# Substitutions at the interface of a minibinder with a Rhodothermus integrase family protein

The starting design was a 73-residue, three-helix minibinder modelled against an integrase family protein from Rhodothermus.

Target sequence: MLPEKLPLPAASAFADDLLPLFLSRCRSENTRRAYRNDLEEFFGLFFEDGRLSLENVSKVTFAHVNLYIEHLKRSGCAENTLRRKISSVSSFFKWAEAVELVDRSPVVRLLVQLPRASKERHIVTLSREEARQMLEAARAHPRTGIRDEALVRVLLYCWLRRSEAAAMNFEHIRKIGAHYVLRLPRTKKGTEEIVKIPPHCMTSLERLAAFYGEARGPVWRSFSNNSRGRRLSAQSIYNIVARLAREIGLDRRIGAHTLRHTGITLAVQGGAPLHKVRTQARHADIQTTMVYVHQQDFLDDNAADYVHL

Starting binder sequence: SAELIAELIQAFLQRLRAAVEQLYTPANNRIFRERLSATKGIYEDFKEKFSEENQAKIEDLLEDIHDLLEELS

Here is the predicted structure of the unmutated complex.
């Protein structure tokens, strides 16, 4: 004998589409029509069949709600209409929580109002002189200088992310003709990215390999007594860079990400064509590279000045 | 469509990065990390439907925000 309070006979019977069950509680045809339209729009955005199936409903999180809000804003939706559509989604999930179809509604008060993305932001970077001072400070360190100078140089010229630097092995360095490159594996598509290693970076890396007595394994290793020879973590790479920044008197938070941005900025300032900067920085979109270009150069160095008849 | 979802993820992550840059405090670190993690979850659900170009753009944004949060915290 089934319990009288078994809530899911209705949910079981509607496991492929919960919408009729939800709408059956509404008395107004206008309310039912609005809910139907709004909920079909929401689920149609994220699920191929667009159905309010039990499976689909159980997969919805607050991130789906945030992306729906983003979609409504991009569609030019009026503020009152946006609130009404969110209220429809909220009403459904409040009902679903009350009838125990979900543990908690994904429409929560913790939805953070985010500022608009700025068209342009100043990226935290070092000046050319500050970058030189970083290299000098690293080189001067009696025990770690051979490693630390090479690390700062590689971050400034190869534009590695902290995780990429931590994962760097000597086996990832390959000679192609007269040039050296660093191979950066992409785990999900099998496609490797490469970046050029300038000759002076390669010189520093060769000295480091000679110091280790081998040209295999981790490039960045601990010199501490407790962990000597072990691969440096991404956090340790940050700590090395941050220490060097403090030694030259910087009170800003400076890490590997800052050195990457610095190298890209200095390359643009040095007159490198943006498509070449894009390739070495491994930016998928030229607009990412454009963040490093200042608008005030428009009159001083205009593309029209490069027309040579 | 998958192209639309990829565009929405990118737009949201750009807004999230800006919010971290402008508004980060230790008190809101958890909220930022939760937003990043949940958005990464949606990306993982759809990534096989995205072009290689869109996968690279989204993965770059996810890593940039993660690295920024690690440096600020």
């Amino acid at each position: 004998m089934l319990p009288e309070k078994l809530p899911l006979p209705a949910a079981s019977a509607f496991a492929d589409d919960l919408l009729p069950l939800f709408l059956s509680r509404c008395r107004s045809e206008n309310t039912r029509r609005a809910y139907r339209n709004d909920l079909e729009e929401f689920f149609g955005l994220f699920f191929e069949d667009g159905r309010l199936s039990l499976e689909n409903v159980s997969k919805v999180t607050f991130a789906h709600v945030n992306l729906y809000i983003e979609h409504l804003k991009r569609s030019g939706c009026a503020e009152n209409t946006l609130r009404r559509k969110i209220s429809s989604v909220s009403s459904f999930f409040k009902w679903a929580e009350a009838v125990e179809l979900v543990d908690r509604s994904p429409v929560v008060r913790l939805l953070v109002q985010l500022p608009r993305a700025s068209k342009e932001r100043h990226i935290v970077t070092l000046s050319r002189e500050e970058a030189r001072q970083m290299l000098e400070a690293a080189r001067a360190h009696p025990r770690t200088g051979i490693r630390d100078e090479a690390l700062v140089r590689v971050l400034l010229y190869c534009w590695l992310r902290r995780s990429e630097a931590a994962a760097m092995n000597f086996e990832h360095i390959r000679k192609i003709g007269a040039h050296y490159v660093l191979r950066l594996p992409r785990t999900k598509k099998g496609t490797e990215e490469i970046v050029k290693i300038p000759p002076h970076c390669m010189t520093s890396l060769e000295r480091l390999a000679a110091f280790y007595g081998e040209a295999r394994g981790p490039v960045w290793r601990s010199f501490s007594n407790n962990s000597r020879g072990r691969r440096l973590s991404a956090q340790s790479i940050y700590n090395i860079v941050a220490r060097l920044a403090r030694e030259i008197g910087l009170d800003r938070r400076i890490g590997a990400h800052t050195l990457r941005h610095t190298g890209i900025t200095l390359a643009v300032q040095g007159g490198a064509p943006l498509h070449k900067v894009r390739t070495q920085a491994r930016h998928a979109d030229i607009q990412t590279t454009m963040v490093y270009v200042h608008q005030q150069d428009f009159l001083d160095d205009n593309a029209a000045d490069y027309v040579h008849l | 469509s998958a192209e639309l979802i990829a565009e929405l993820i990118q737009a949201f992550l750009q807004r999230l990065r800006a919010a971290v840059e402008q508004l980060y405090t230790p008190a809101n670190n958890r909220i930022f990390r939760e937003r990043l993690s949940a958005t990464k979850g949606i990306y993982e659900d759809f990534k096989e439907k995205f072009s290689e170009e869109n996968q690279a753009k989204i993965e770059d944004l996810l890593e940039d925000i993660h690295d920024l949060l690690e440096e600020l915290s």

Binder helix 1 laid L4, I5, L8 and F12 along a largely nonpolar surface that included target L45, F46, L67 and L114. Helix 2 covered target F62, A63 and H64, while acidic residues of helix 3 reached a second region around target R161 and H257.

All structures and outcomes were computed rather than measured, with each effect obtained by comparing predicted interfaces. Each mutant was built on and compared with the baseline, the best design up to that point. Residues belong to the binder unless assigned to the target.

## Helix 1 and its neighbours

The R17Y/I42V mutant was predicted to bind the target better than the starting design. R17 had no stable partner, whereas Y17 rested against target R121, and V42 retained the contacts of I42 with target A63, H64 and L67. An aromatic ring may suit this basic region better than another positive charge, although neither substitution was tested alone. Both were carried forward.

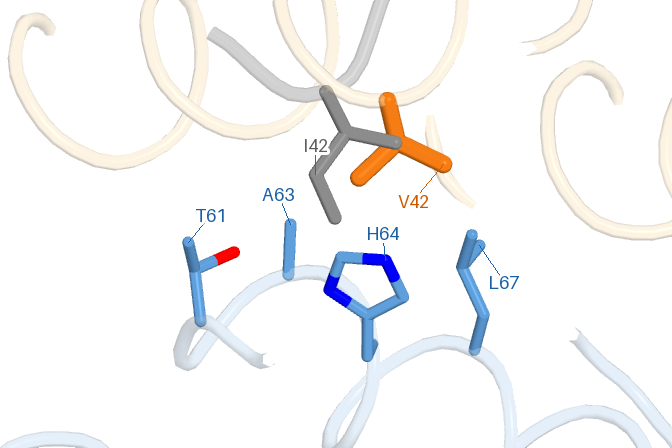
I42V is shown with the old side chain in gray, the new one in orange, and target T61, A63, H64 and L67 in blue. These views use one predicted model apiece and draw its polar contacts as dashes; only those that persist from model to model count as bonds in the text.

Against F12H/D60H, the baseline was expected to remain by far the better binder. F12 had nestled among target N66, L67 and L114, and D60 had hydrogen-bonded to target T288. The mutant could not be placed reliably, so its contacts were unknown. Histidine may be too polar to replace the phenyl ring, but either substitution could have contributed.

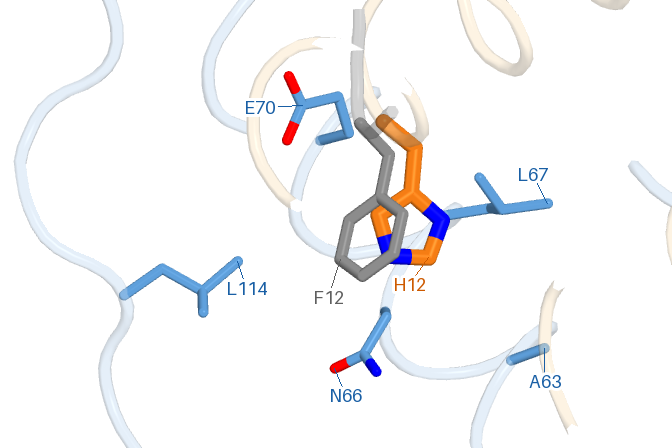
F12H is overlaid on the baseline pose beside target N66, L67 and L114.

In the computational screen, Q14P was predicted to weaken binding. Q14 had only grazed target R121, and P14 similarly grazed target A117, while D60 gained a hydrogen bond to the backbone of target A284. These contacts did not explain the decline. Proline, which lacks a backbone amide hydrogen, may instead have disturbed helix 1.

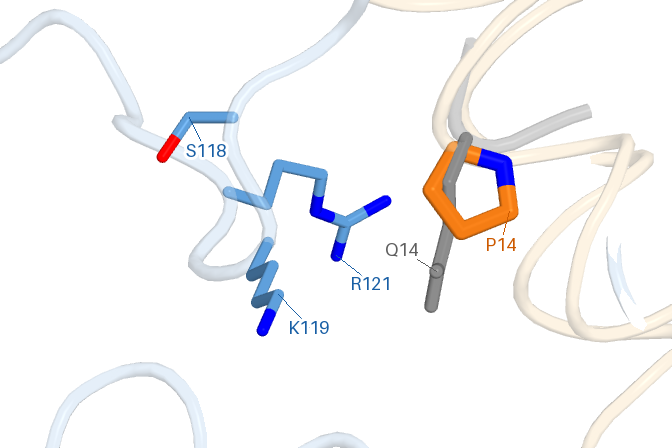
Q14P is shown near target S118, K119 and R121.

## Helix 2 and the adjoining helix 3 contacts

For L8Q/R35M/K49A/E63W, predicted binding deteriorated sharply. L8 had lain against target L45, E70 and H71, and R35 had brushed the patch around target F62. K49 and E63 had formed salt bridges with target E48 and R161, respectively. No dependable binding mode emerged, plausibly because a nonpolar contact and these charge pairs were removed together.

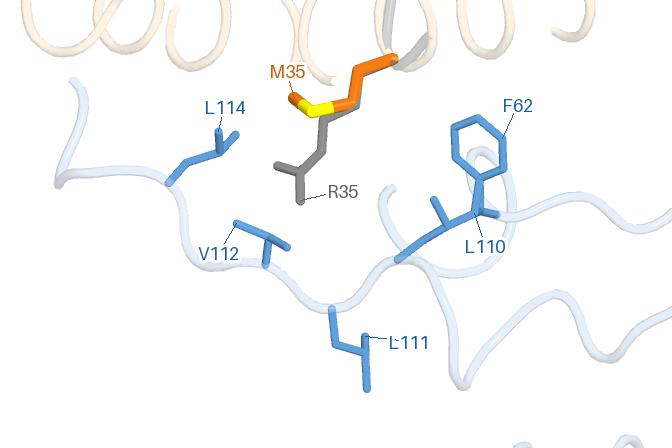
R35M is superimposed on the baseline pose near target F62, L110, L111 and L114.

The computed affinity of the R35H mutant rose far above that of the baseline. Where arginine had skimmed target F62, L110, L111 and L114, histidine settled against target F62 and hydrogen-bonded to target N66. Elsewhere, R15 gained packing against target E70, while L68 lost contact with target H257. A compact, mostly neutral ring probably suited this hydrophobic patch better than a long cation. R35H joined the baseline.

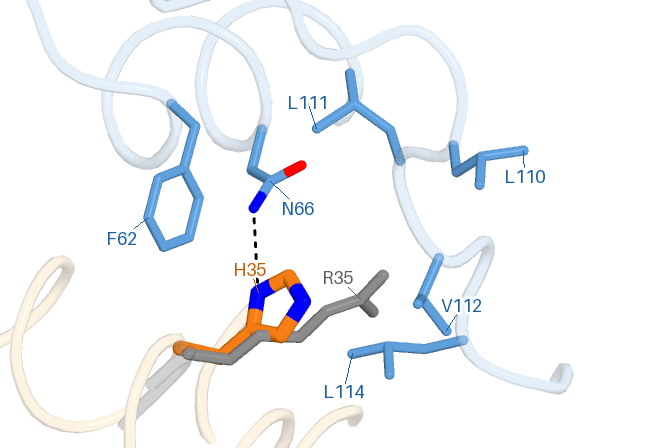
R35H is shown with target F62, N66, L111 and L114.

With E34L/L61M/D67S/E70K introduced, the baseline was predicted to be outperformed. L34 lay loosely against target F62 and L111, and M61 gave up the contact of L61 with target R121. Position 67 exchanged a salt bridge to target R161 for a backbone hydrogen bond to target R162, an interaction that position 70 lost.

The binder also shifted: Y17 moved from target R121 to target R161, E21 paired with target R260, and H35 lost its bond to target N66. The benefit may have come from this repositioning and could not be assigned to one substitution. All four were retained.

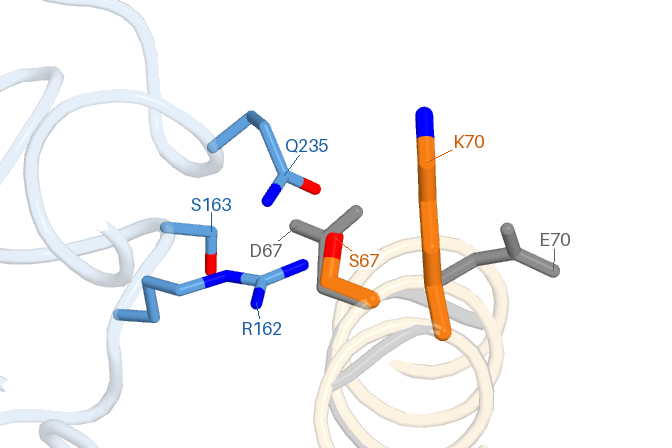
D67S/E70K is shown near target R162, S163 and Q235, with the previous binder laid onto the new pose.

The V42E/E59G/D60L/L72V mutant was modelled to bind far worse and had no well-defined placement. V42 had sat against target H64 and L67, whereas E59, D60 and L72 had made marginal contact at most. Burying a carboxylate at position 42 was a plausible cause, though glycine could also have loosened helix 3.

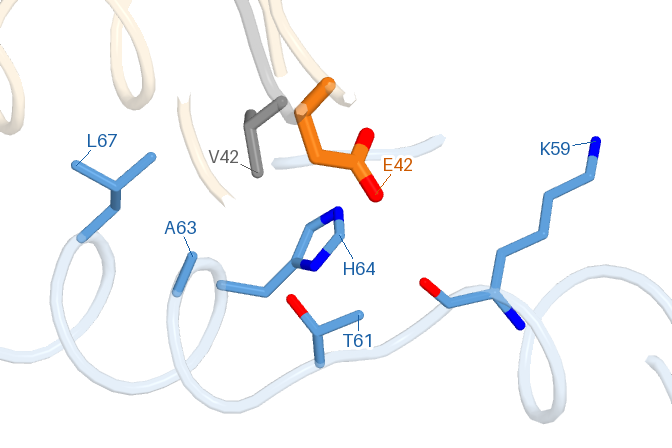
V42E is overlaid on the baseline pose beside target A63, H64 and L67.

## The nonpolar face and the tip of helix 3

L8H/A11R/F32W/E71N was predicted to weaken binding greatly. In the baseline, L8 met target L45, E70 and H71, F32 leaned on target P115, and A11 made only glancing contact. E71 formed a salt bridge with target R162 and hydrogen bonds to the backbone of target A256 and H257. The mutant's orientation was uncertain, but changes to both nonpolar packing and this acidic anchor could account for the result.

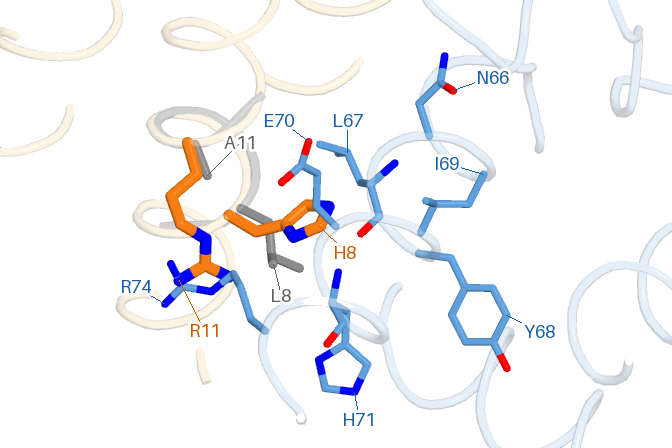
L8H/A11R is superimposed on the baseline pose near target L67, E70, H71 and R74.

For L34E/E71D, modelled binding declined. E34 pressed against target L111, and H35 regained its hydrogen bond to target N66. D71 preserved the salt bridge with target R162 but no longer bonded to the backbone of target A256 and H257. Aspartate, one methylene shorter than glutamate, apparently supplied the charge without the reach, although the reversion at position 34 may also have mattered.

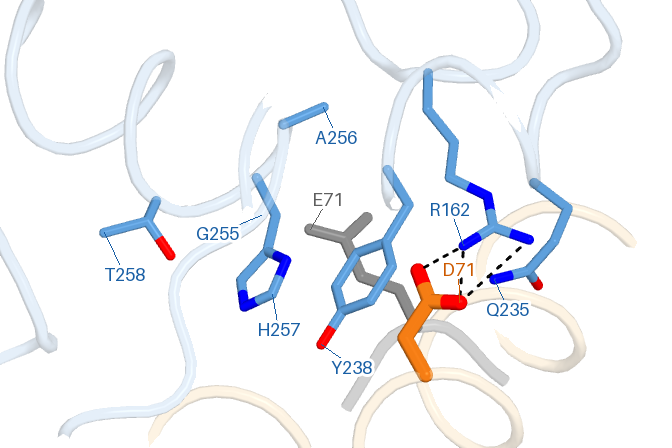
E71D is shown with target R162, Y238, A256 and H257.

The predicted affinity of F12P/A56E sank far below that of the baseline. F12 had engaged target N66, L67, E70 and L114, while A56 had scarcely reached target T187. No reliable complex was obtained. Proline would both remove the aromatic ring and strain helix 1, making it the likelier cause, though it was not isolated.

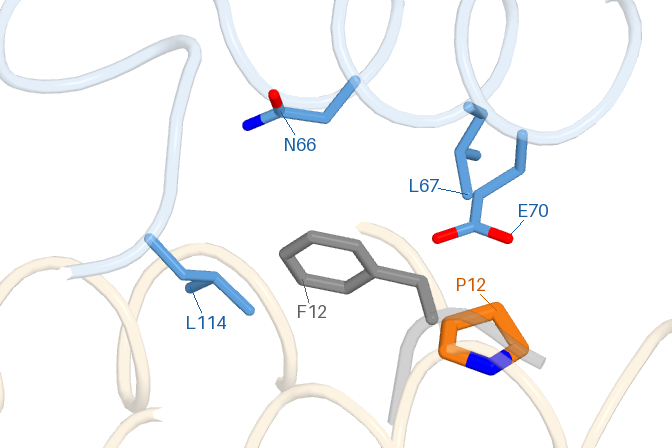
F12P is laid onto the baseline pose among target N66, L67, E70 and L114.

The L8N/L34A/H35E/S67D mutant was computed to bind much worse. In a shifted pose, N8 hydrogen-bonded to target R74 but lacked the leucine's packing against target L45 and E70. A34 only brushed target F62. E35 retained contact with target F62 and bonded to target N66, yet lost target L111 and L114. D67 met target H257 instead of target R162. The new polar bonds seemingly did not offset the lost nonpolar packing.

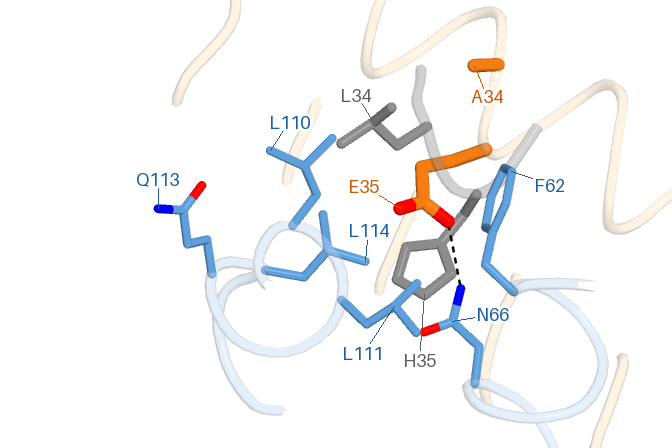
H35E/L34A is shown beside target F62, N66, L111 and L114.

## Helix 1 and the surrounding target loops and helices

Compared with Y17Q/Q22K/L23I/S67R, the baseline was expected to stay the better binder. Q17 lost the tyrosine's packing and hydrogen bond with target R161, and K22 lost the contacts of Q22 with target R121 and V291. I23 still covered target P115 to A117, but R67 found no lasting partner. The binder moved, separating E21 from target R260. Added positive charge may have been unfavorable near this arginine-rich surface.

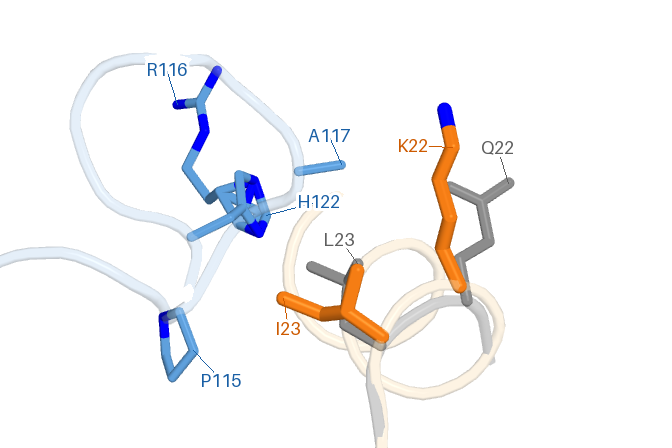
L23I/Q22K is shown near target P115, R116, A117 and H122, with the baseline binder laid onto the mutant pose.

E21Y was predicted to reduce binding. Glutamate had formed a salt bridge with target R260 while lying against target H257 and H261. Tyrosine hydrogen-bonded to target H261 and reached target I264 and H283, but could not replace the charge pair. The pose also changed, moving F12 and R15 from target L114 to target L111. This single substitution suggested that the salt bridge helped hold helix 1 in position.

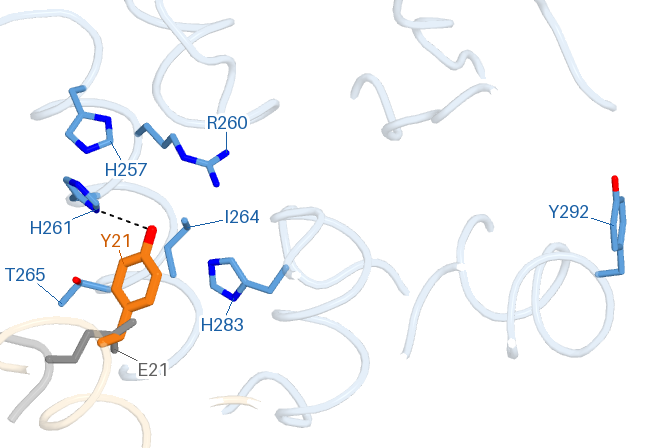
E21Y is shown with target H257, R260, H261, I264 and H283.

For A11S/Q22N/H35I/E71S, computed binding deteriorated. The binder shifted, and S11 gained a hydrogen bond to target E70, while N22 only grazed target I123. I35 kept target F62 but lost target L111 and L114. S71 made a hydrogen bond to target R162 in place of the glutamate's extensive network. The losses at positions 35 and 71 offered plausible but inseparable explanations.

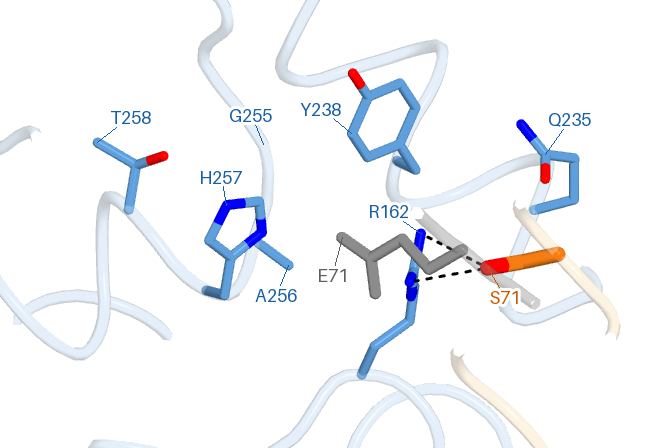
E71S is shown beside target R162, Y238, A256 and H257.

The expected affinity of I9P/F12L/A18S/A38R fell far short of the baseline. I9 and F12 had both contacted target L67, A38 had rested on target F62, and A18 had lightly touched target T288. The mutant could not be positioned with confidence. A proline within helix 1, loss of the aromatic ring and crowding by arginine could each have contributed.

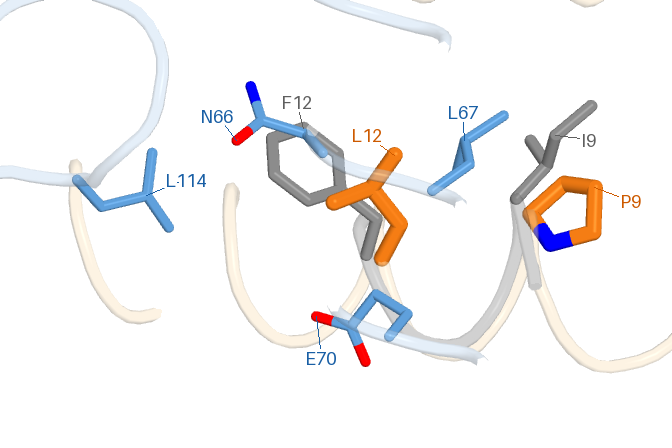
F12L/I9P is overlaid on the baseline pose near target N66, L67, E70 and L114.

## The complete interface

The best design carried R17Y/E34L/R35H/I42V/L61M/D67S/E70K. Its interface was modelled with confidence, and it was predicted to bind far better than the starting design.

Final binder sequence: SAELIAELIQAFLQRLYAAVEQLYTPANNRIFRLHLSATKGVYEDFKEKFSEENQAKIEDMLEDIHSLLKELS

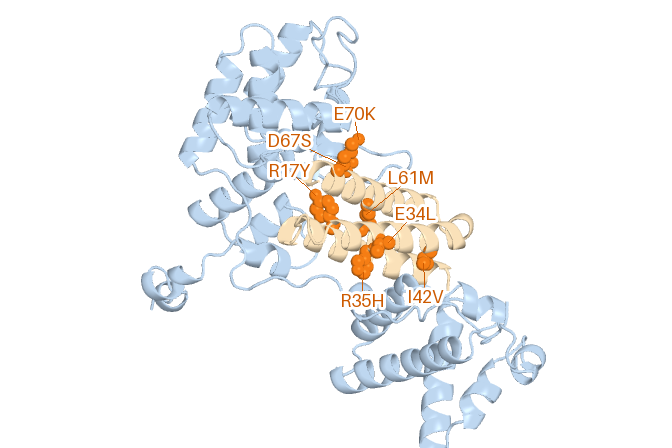
The final complex is shown with the target in pale blue, the binder in pale orange and the side chains that differ from the start as orange spheres.

On the surface spanning target L45, F62, L67 and L114, the predictions favored leucine at binder position 8, phenylalanine at 12 and small nonpolar residues at 38 and 42, although this evidence came from combined substitutions. The clearest single gain came from histidine at 35, whose fit against target F62 and the nearby leucines appeared more important than a hydrogen bond to target N66.

On the basic surface, the predictions favored tyrosine at 17 beside target R161, glutamate at 21 paired with target R260, and glutamate at 71, long enough to engage both target R162 and the backbone of target A256 and H257. Acidic residues were not needed everywhere, as serine served at 67. The predictions disfavored proline within helix 1, mutants that placed polar or charged side chains at 8, 12, 38 or 42, and those that shortened or neutralized the anchoring glutamates.